# Side-chain recognition between an antibody Fv and protoporphyrinogen oxidase

The target, protoporphyrinogen oxidase from Gammaproteobacteria, possibly a single domain: MKTLILFSTRDGQTREIASYLASELKELGIQTDVANVHRIEEPQWENYDRVVIGASIRYGHYHSAFQEFVKKHATRLNSMPSAFYSVNLVARKPEKRTPQTNSYARKFLMNSQWRPDRCAVIAGALALPTLSLV

The starting antibody Fv: VH: QVQLVQSGAEVKKPGASVKVSCKGSGYTFTKYNIHWVRQAPGQRLEWIGEIDPLYDETKYNQKFKGRVTLTVDISASTAYMELSSLRSEDTAVYYCARDGGDTDIRSLGIWGQGTLVTVSS VL: DVVMTQSPLSLPVTPGEPASISCRSSQSLLQGDANTFLNWYLQKPGQSPQLLIYGASNRDSGVPDRFSGSGSGTDFTLKISRVEAEDVGVYYCMQGLELPPTFGQGTKVEIK

Backbone model:
Amino acid sequence: MKTLILFSTRDGQTREIASYLASELKELGIQTDVANVHRIEEPQWENYDRVVIGASIRYGHYHSAFQEFVKKHATRLNSMPSAFYSVNLVARKPEKRTPQTNSYARKFLMNSQWRPDRCAVIAGALALPTLSLV
Amino acid sequence: QVQLVQSGAEVKKPGASVKVSCKGSGYTFTKYNIHWVRQAPGQRLEWIGEIDPLYDETKYNQKFKGRVTLTVDISASTAYMELSSLRSEDTAVYYCARDGGDTDIRSLGIWGQGTLVTVSS
Amino acid sequence: DVVMTQSPLSLPVTPGEPASISCRSSQSLLQGDANTFLNWYLQKPGQSPQLLIYGASNRDSGVPDRFSGSGSGTDFTLKISRVEAEDVGVYYCMQGLELPPTFGQGTKVEIK
């Protein structure tokens, strides 16, 4: 059982969260690979049985390369267990932490062909130990 | 402490170019965008452009596109703004500023000390 | 370009009195349901601008609590509950939502 963790970051916080997740999964005996979505065009999907994708927003936008990656691979992503986490400023308010109430994540998911099984919204500047994605 | 330190004042003739440096310290340089803002005497602040050092991506105010180039040297933690074809109305104090990083709203929380560029014949 | 309009442009004050500065944008600065791309700066005489308020209402670290920001959409207010001599300078609002980011004309606060 192997998990692919992909991230799209502009300042490294989304990468730090991906590394934290990989470390937690390793303690549970789950193998992981972590990769930057901006530097990978075609994952070796056959090597993985689930995928986690994280993305951050700066100035109100996910990076276009992240959006293009999801558009290109939506069918494959939908064929396997998948999760999405979004890092954005709006999530500082507790009532905005769900994808349904956070406008950036909600708009992205509504406009996407990808239907992840789990979603989380993480406020920027949160300490990594306070994350709960399970 | 987080700070941005700019190069010194410049006096230029019309038609010349100027390159202002902005050295960041006390933080991870690639985590934040650097913005450039100028202020002519008695005028409001005017945004010139921004650069994402991680991806070497730039955005420019169209007023300056074609005359301004933003670059970074990551190994020196330094950003540069080059403005070409200088005119007398380009006389201003030029600032660099750092944003708040991921999920920011272009809140410019850290500013350099400013660099006076004087263009006179 | 989004036009940012401040009023008043000049604000003479007596120390200890309240002060209020208005900023209007030519379009909404609210993106999504909570994030507002409005920032306030103070430029003291001979200094670089300094961030006071981000996101319309949040004080930056180290900013005294006599400064407060309010408003949403297109109409914003910066208030100083009790002006002090060190508060003199030019106050600017700024929108960060649309390219290019734009500033207001500035409001010069000075002791009368």

All structures and binding outcomes described here came from computation, and none was measured. Residues are numbered sequentially along each chain, with antibody positions marked heavy or light.

The site centred on a target loop carrying Arg58, Tyr59 and Gly60. In the starting model, heavy Asn33, His35 and Asp99 hydrogen-bonded to Tyr59, while heavy Glu50, heavy Arg106 and light Phe37 lay against it. On one flank, heavy CDR2 met target Thr9, Arg10, His38 and His63. On the other, light CDR1 faced target Val90, Lys96 and Tyr104. Each variant made two swaps in the baseline, the best design up to that point.

## The aromatic contacts and their surroundings

Heavy Y32G with heavy Y55W scored far below the starting design. Heavy Tyr32 had only grazed target Arg58, but heavy Tyr55 had hydrogen-bonded to the backbone of target Thr9 and rested against Arg10, His38 and His63. The variant could not be placed reliably on the target. Tryptophan may have fitted poorly where the phenol sat, or glycine may have loosened heavy CDR1.

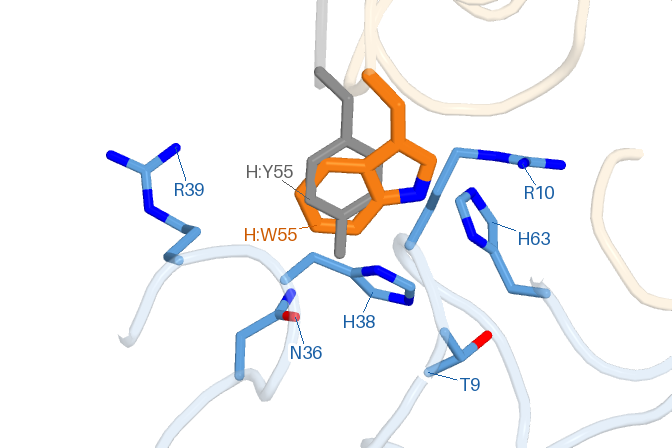
Heavy Y55W is shown near target Thr9, Arg10, His38 and His63, with the old side chain gray, the new one orange and target residues blue. In every panel, a dashed line is a polar contact in that particular model; the discussion ignores those that don't recur across predictions.

Light D33L with light F37G, both in CDR1, was predicted to bind much worse. Leucine could not replace the salt bridge from light Asp33 to target Lys96, and glycine lacked the ring that light Phe37 had set against target Tyr59. No dependable binding geometry emerged, and either loss could have mattered.

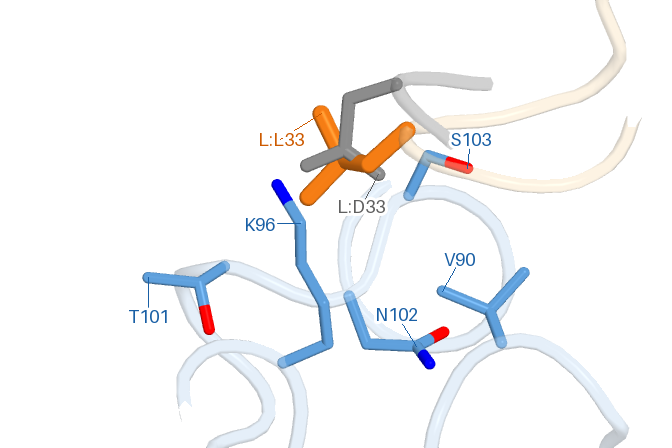
Light D33L is overlaid on the earlier pose beside target Val90, Lys96 and Ser103.

Predicted affinity decreased sharply with heavy E50Y and heavy D99Y. Both acids had touched target Tyr59, and heavy Asp99, in CDR3, had also hydrogen-bonded to it. The new arrangement was uncertain, but two added rings plausibly crowded the space that received this tyrosine.

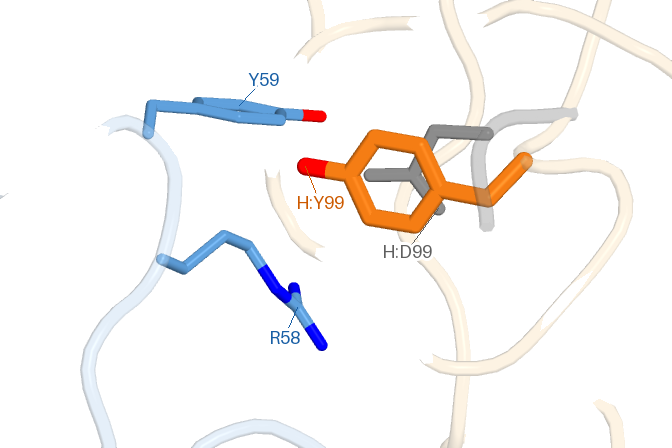
Heavy D99Y is overlaid on the earlier pose beside target Arg58 and Tyr59.

The variant combining heavy Y55N and light D33F ranked far lower, leaving the starting design as the baseline. It gave up an aromatic surface against target His38 and His63 on one flank and the charge partner of target Lys96 on the other. Without a trustworthy model of the complex, the two effects could not be separated.

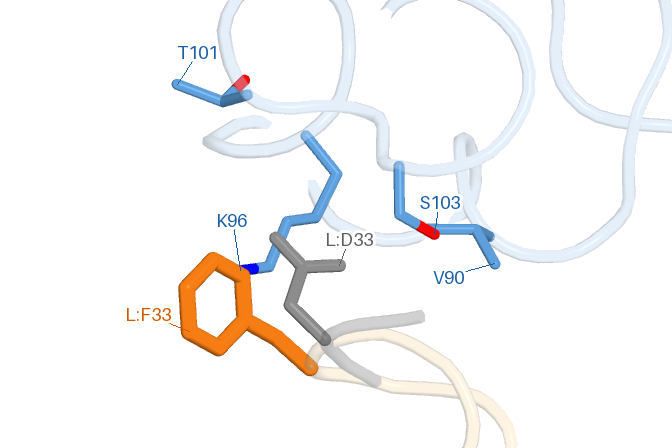
Light D33F is superimposed on the earlier pose near target Val90, Lys96 and Ser103.

## Light CDR1 and the surface around target Tyr104

Light G32E with the framework swap light Y54R scored about level with the baseline and was not kept. Light Gly32 had scarcely reached target Ser103, whereas glutamate formed salt bridges with target Arg106 and Lys107. Light Tyr54 had brushed target Arg92, and arginine found no stable partner. Meanwhile, heavy Asn33 lost its packing against target Arg58, and heavy Asp52 lost its salt bridge to that residue. The new ion pairs may have been offset by these losses or by the cost of shedding water.

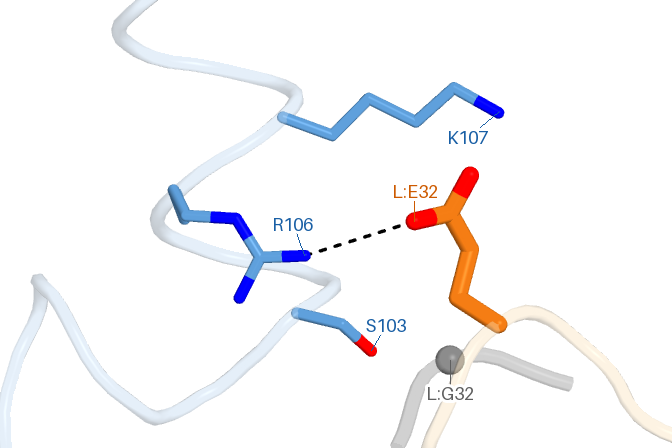
Light G32E is shown with target Ser103, Arg106 and Lys107.

Light G32L with light A34M was predicted to bind better and became the baseline. Leucine lay against target Tyr104 and Lys107, and its backbone hydrogen-bonded to Ser103. Where light Ala34 had met only target Val90, methionine also reached Lys96, Asn102, Ser103 and Tyr104. Some heavy-chain contacts with target Arg10 and Arg58 disappeared. The pair probably helped by covering surface that the small residues had left open, since even lysine offers a hydrocarbon stem to a nonpolar neighbour.

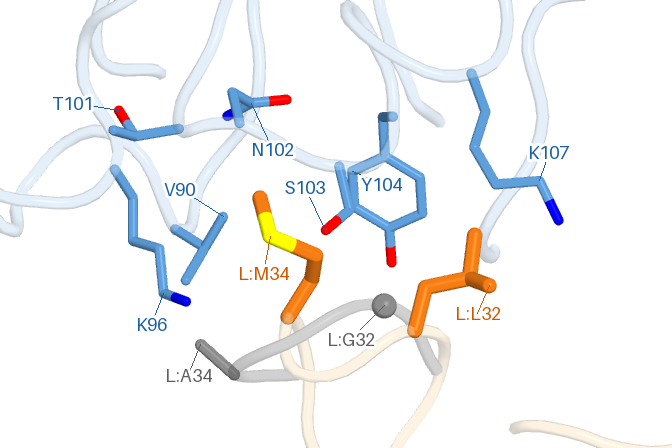
Light A34M and G32L are shown among target Val90, Lys96, Ser103, Tyr104 and Lys107.

## Heavy CDR3 and the neighbouring loops

With heavy T30E and heavy G101W, predicted affinity increased, and both swaps were carried forward. Heavy position 30 remained at the margin, near target Arg10. Heavy Gly101 had made a backbone hydrogen bond to target Arg58, whereas tryptophan leaned on Leu89 and Arg92. The antibody shifted on the target, restoring the packing of heavy Asn33 against Arg58 and letting heavy Tyr55 hydrogen-bond to His38. A broad indole ring suits both leucine and arginine, which made tryptophan the likelier contributor, although it was never tested alone.

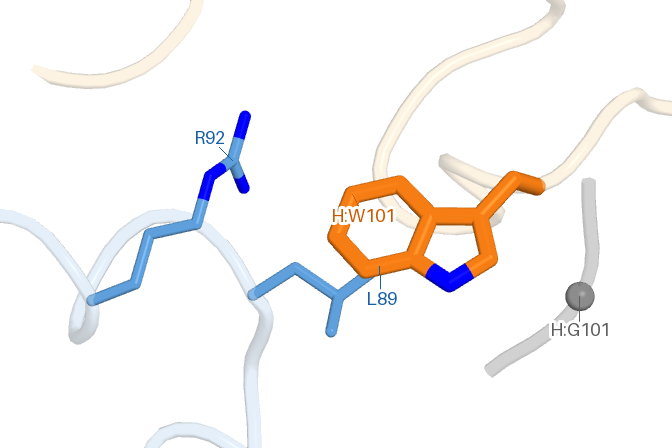
Heavy G101W is shown with target Leu89 and Arg92, with the old binder laid onto the new pose.

Heavy D104E with light Q31H ranked about the same and was set aside. Like aspartate, heavy Glu104 touched target Asn88 and Leu89 and hydrogen-bonded to the backbones of Tyr59, Leu89 and Val90. It added contacts with Ile57 and Gly60. Light His31 stayed against target Tyr104 but exchanged glutamine's hydrogen bonds to Tyr104 and the Tyr59 backbone for one to the Gly60 backbone. Some contacts with target Arg58 and His38 lapsed, so gains and losses may have balanced.

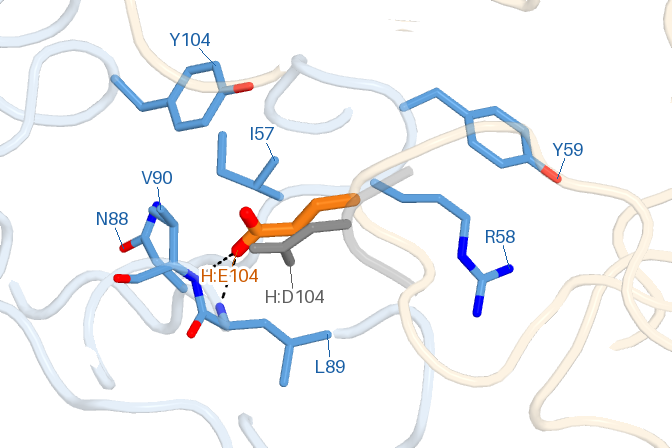
Heavy D104E is shown with target Ile57, Tyr59, Asn88, Leu89 and Val90.

Heavy L54S with heavy T103Q left predicted affinity essentially unchanged, and the baseline stood. In CDR2, heavy Leu54 had covered target Thr9 and Arg10, while serine hardly reached Arg10. In CDR3, glutamine replaced a loosely engaged threonine and hydrogen-bonded to target Arg58. Either that bond compensated for the lost packing, or neither position contributed much.

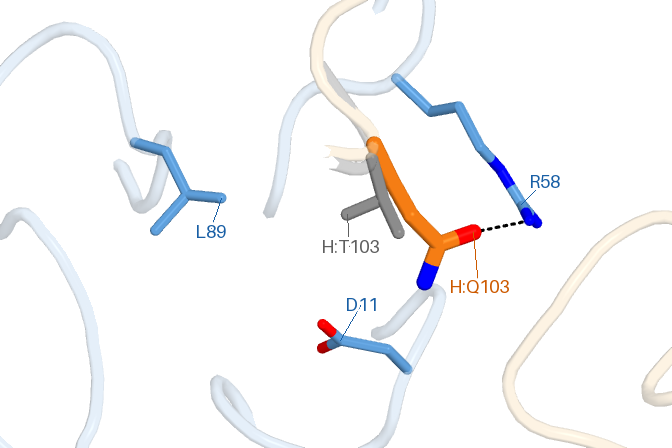
Heavy T103Q is shown beside target Asp11, Arg58 and Leu89.

## The stretch between target Val90 and Tyr59

Light M34G with light F37W scored far below the baseline. Glycine removed the side chain that had spanned target Val90, Lys96 and Tyr104, while tryptophan enlarged the ring next to target Tyr59. The complex had no well-defined predicted arrangement, so a gap at one position and crowding at the other remained only possibilities.

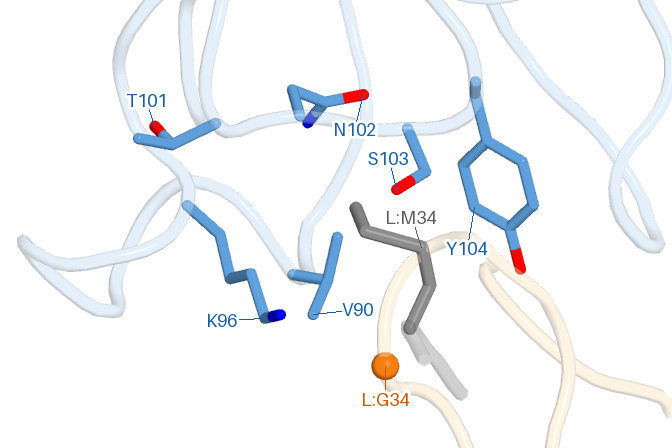
Light M34G is overlaid on the earlier pose among target Val90, Lys96, Asn102 and Tyr104.

A large decrease in predicted affinity followed heavy I105Q with light M34D. Heavy position 105 only skimmed target Tyr59 before and after. Light Asp34, however, lost all of methionine's packing and made just a glancing contact with target Lys93. Neighbouring light Asp33 settled against target Val90 and Lys96, and some heavy-chain contacts with Arg10 and Arg58 vanished. A short, strongly hydrated carboxylate seemed a poor substitute for methionine, though the other swap could also have disturbed heavy CDR3.

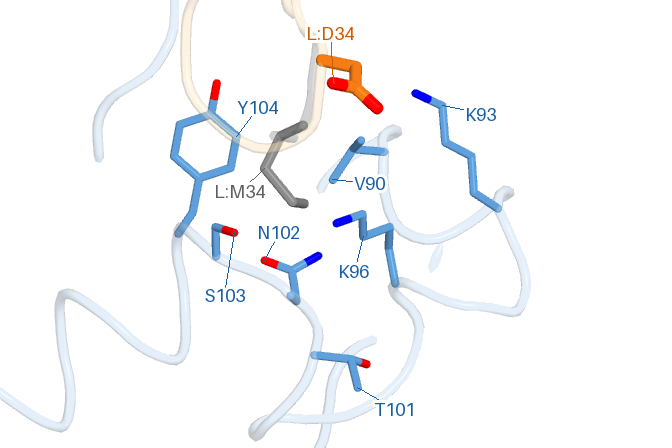
Light M34D is shown with target Val90, Lys93, Lys96 and Tyr104.

Light F37Y with light Y54L ranked much lower. Light Phe37 had bordered target Tyr59, and light Tyr54 had made only faint contact with target Arg92. The variant yielded no reliable placement, and the old contacts did not explain so large a drop. The added hydroxyl may have lacked room, or the framework tyrosine may have supported nearby loops in a way that arginine could and leucine could not.

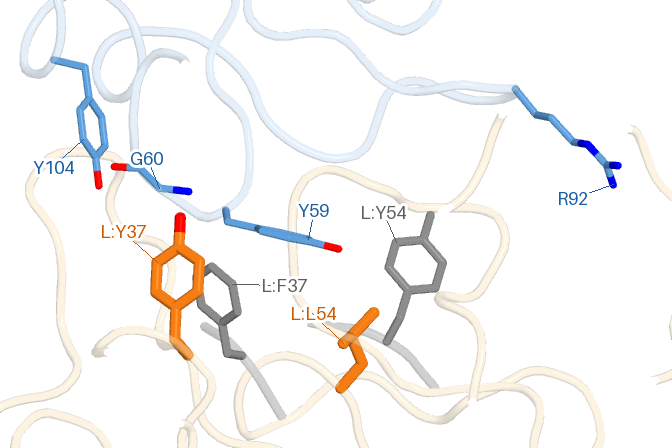
Light F37Y and Y54L are shown with target Tyr59, Gly60, Arg92 and Tyr104.

## Around target Arg58, Tyr59 and Gly60

Heavy E50I with light Q31E was predicted to bind far worse. Isoleucine pressed against target Tyr59, which heavy Glu50 only grazed in this baseline. Light Glu31 kept glutamine's contacts with target Tyr104 but lost its hydrogen bond to the Tyr59 backbone, and some heavy-chain contacts with Arg58 and His38 also went. Isoleucine may have upset the polar surroundings of Tyr59. Alternatively, a carboxylate, which lacks glutamine's hydrogen-bond donor, may have been costly beside the target backbone.

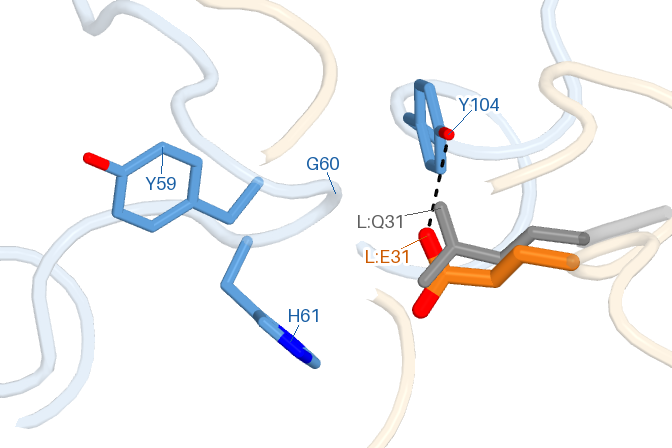
Light Q31E is shown near target Tyr59, Gly60, His61 and Tyr104.

Heavy T103I with light L32F scored on a par with the baseline and was not adopted. Unlike the loosely placed threonine, isoleucine rested on target Asp11 and Arg58, and its backbone bonded to that of Tyr59. Phenylalanine covered target Ser103, Tyr104 and Lys107, just as leucine had. Both positions appeared tolerant, and the extra contacts brought no evident benefit.

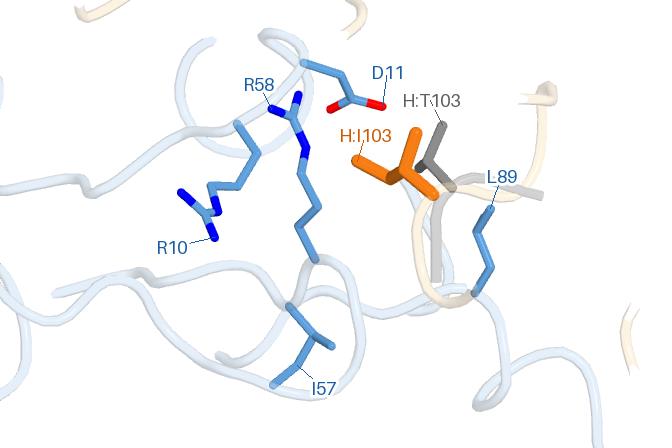
Heavy T103I is shown with target Arg10, Asp11, Ile57, Arg58 and Leu89.

Heavy N33D with heavy D104E ranked higher and became the baseline. In CDR1, heavy Asn33 had hydrogen-bonded to target Arg58 and Tyr59. Aspartate kept the bond to Tyr59, packed against it and formed a salt bridge with Arg58, while heavy Asp52 lost its own bridge to that arginine. Heavy Glu104 largely preserved the earlier contacts with target Tyr59, Asn88 and Leu89, but not the bond to Val90. Because D104E had made little difference alongside light Q31H, the new charge pair was the more plausible source of the gain, although neither swap was isolated.

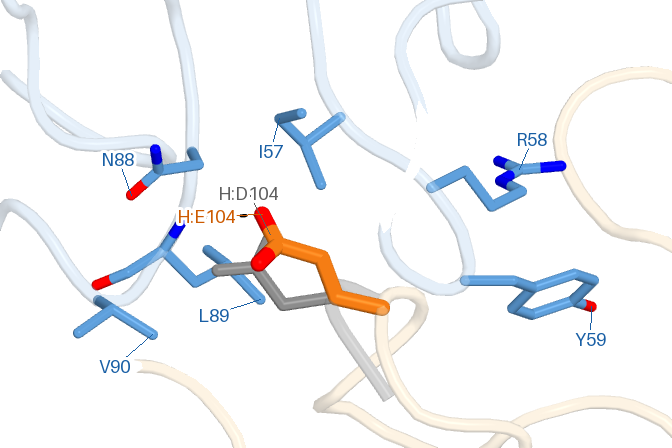
Heavy D104E is shown among target Arg58, Tyr59, Asn88, Leu89 and Val90.

Predicted affinity decreased steeply with heavy E50I and heavy E104V. Isoleucine again lay against target Tyr59, but heavy His35 lost both its hydrogen bond and its packing there. Valine retained backbone bonding to Tyr59 and reached target Gly60 and Tyr104, yet gave up glutamate's hold on Asn88 and Leu89. Both swaps replaced an acid with a branched hydrocarbon, suggesting that new packing could not make up for the polar interactions lost here.

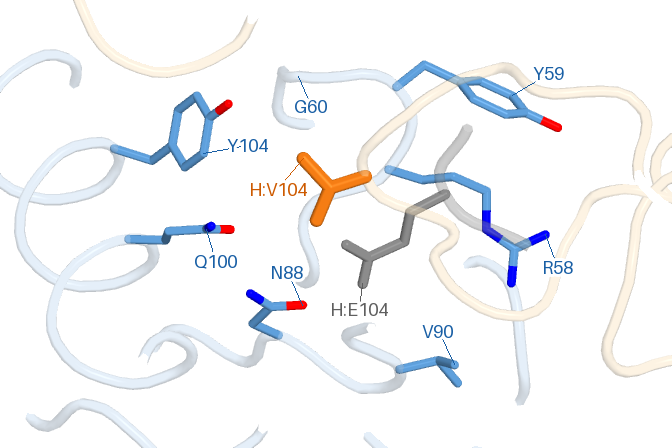
Heavy E104V is shown with target Tyr59, Gly60, Asn88, Val90 and Tyr104.

## The interface as a whole

The best design carried heavy T30E, N33D, G101W and D104E together with light G32L and A34M. It ranked far higher than the start, and its interface was predicted with confidence.

Its sequence: VH: QVQLVQSGAEVKKPGASVKVSCKGSGYTFEKYDIHWVRQAPGQRLEWIGEIDPLYDETKYNQKFKGRVTLTVDISASTAYMELSSLRSEDTAVYYCARDGWDTEIRSLGIWGQGTLVTVSS VL: DVVMTQSPLSLPVTPGEPASISCRSSQSLLQLDMNTFLNWYLQKPGQSPQLLIYGASNRDSGVPDRFSGSGSGTDFTLKISRVEAEDVGVYYCMQGLELPPTFGQGTKVEIK

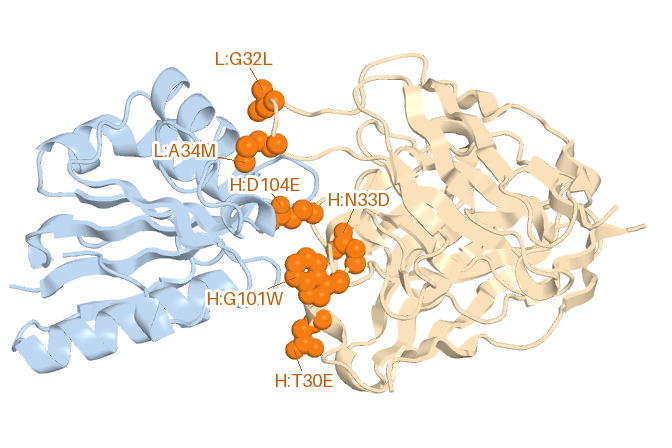
The whole final complex is shown with the target pale blue, the binder pale orange and the side chains that differ from the start as orange spheres.

At the centre, the predictions favored a largely polar enclosure for target Tyr59, built from heavy Asp33, His35 and Asp99 and lined by heavy Arg106 and light Phe37. The acid at heavy 33 also paired with target Arg58, while an acid at heavy 104 reached the backbone of target Leu89.

On the flanks, they favored substantial nonpolar side chains: tryptophan at heavy 101 against target Leu89 and Arg92, methionine at light 34 between target Val90 and Tyr104, and leucine or phenylalanine at light 32 against target Tyr104 and Lys107. Heavy Tyr55 held the edge near target Thr9 and His38, and light Asp33 supplied the countercharge to target Lys96. Heavy 54 and 103 appeared more forgiving.

The changes to avoid, each judged only as part of a pair, were bulky or nonpolar replacements for the acids at heavy 50, 99 and 104, glycine or aspartate at light 34, glutamate at light 31, and replacement of heavy Tyr55, light Asp33 or light Phe37. Overall, the predictions favored filling open surface on the flanks while preserving the hydrogen bonds and close fit around target Tyr59.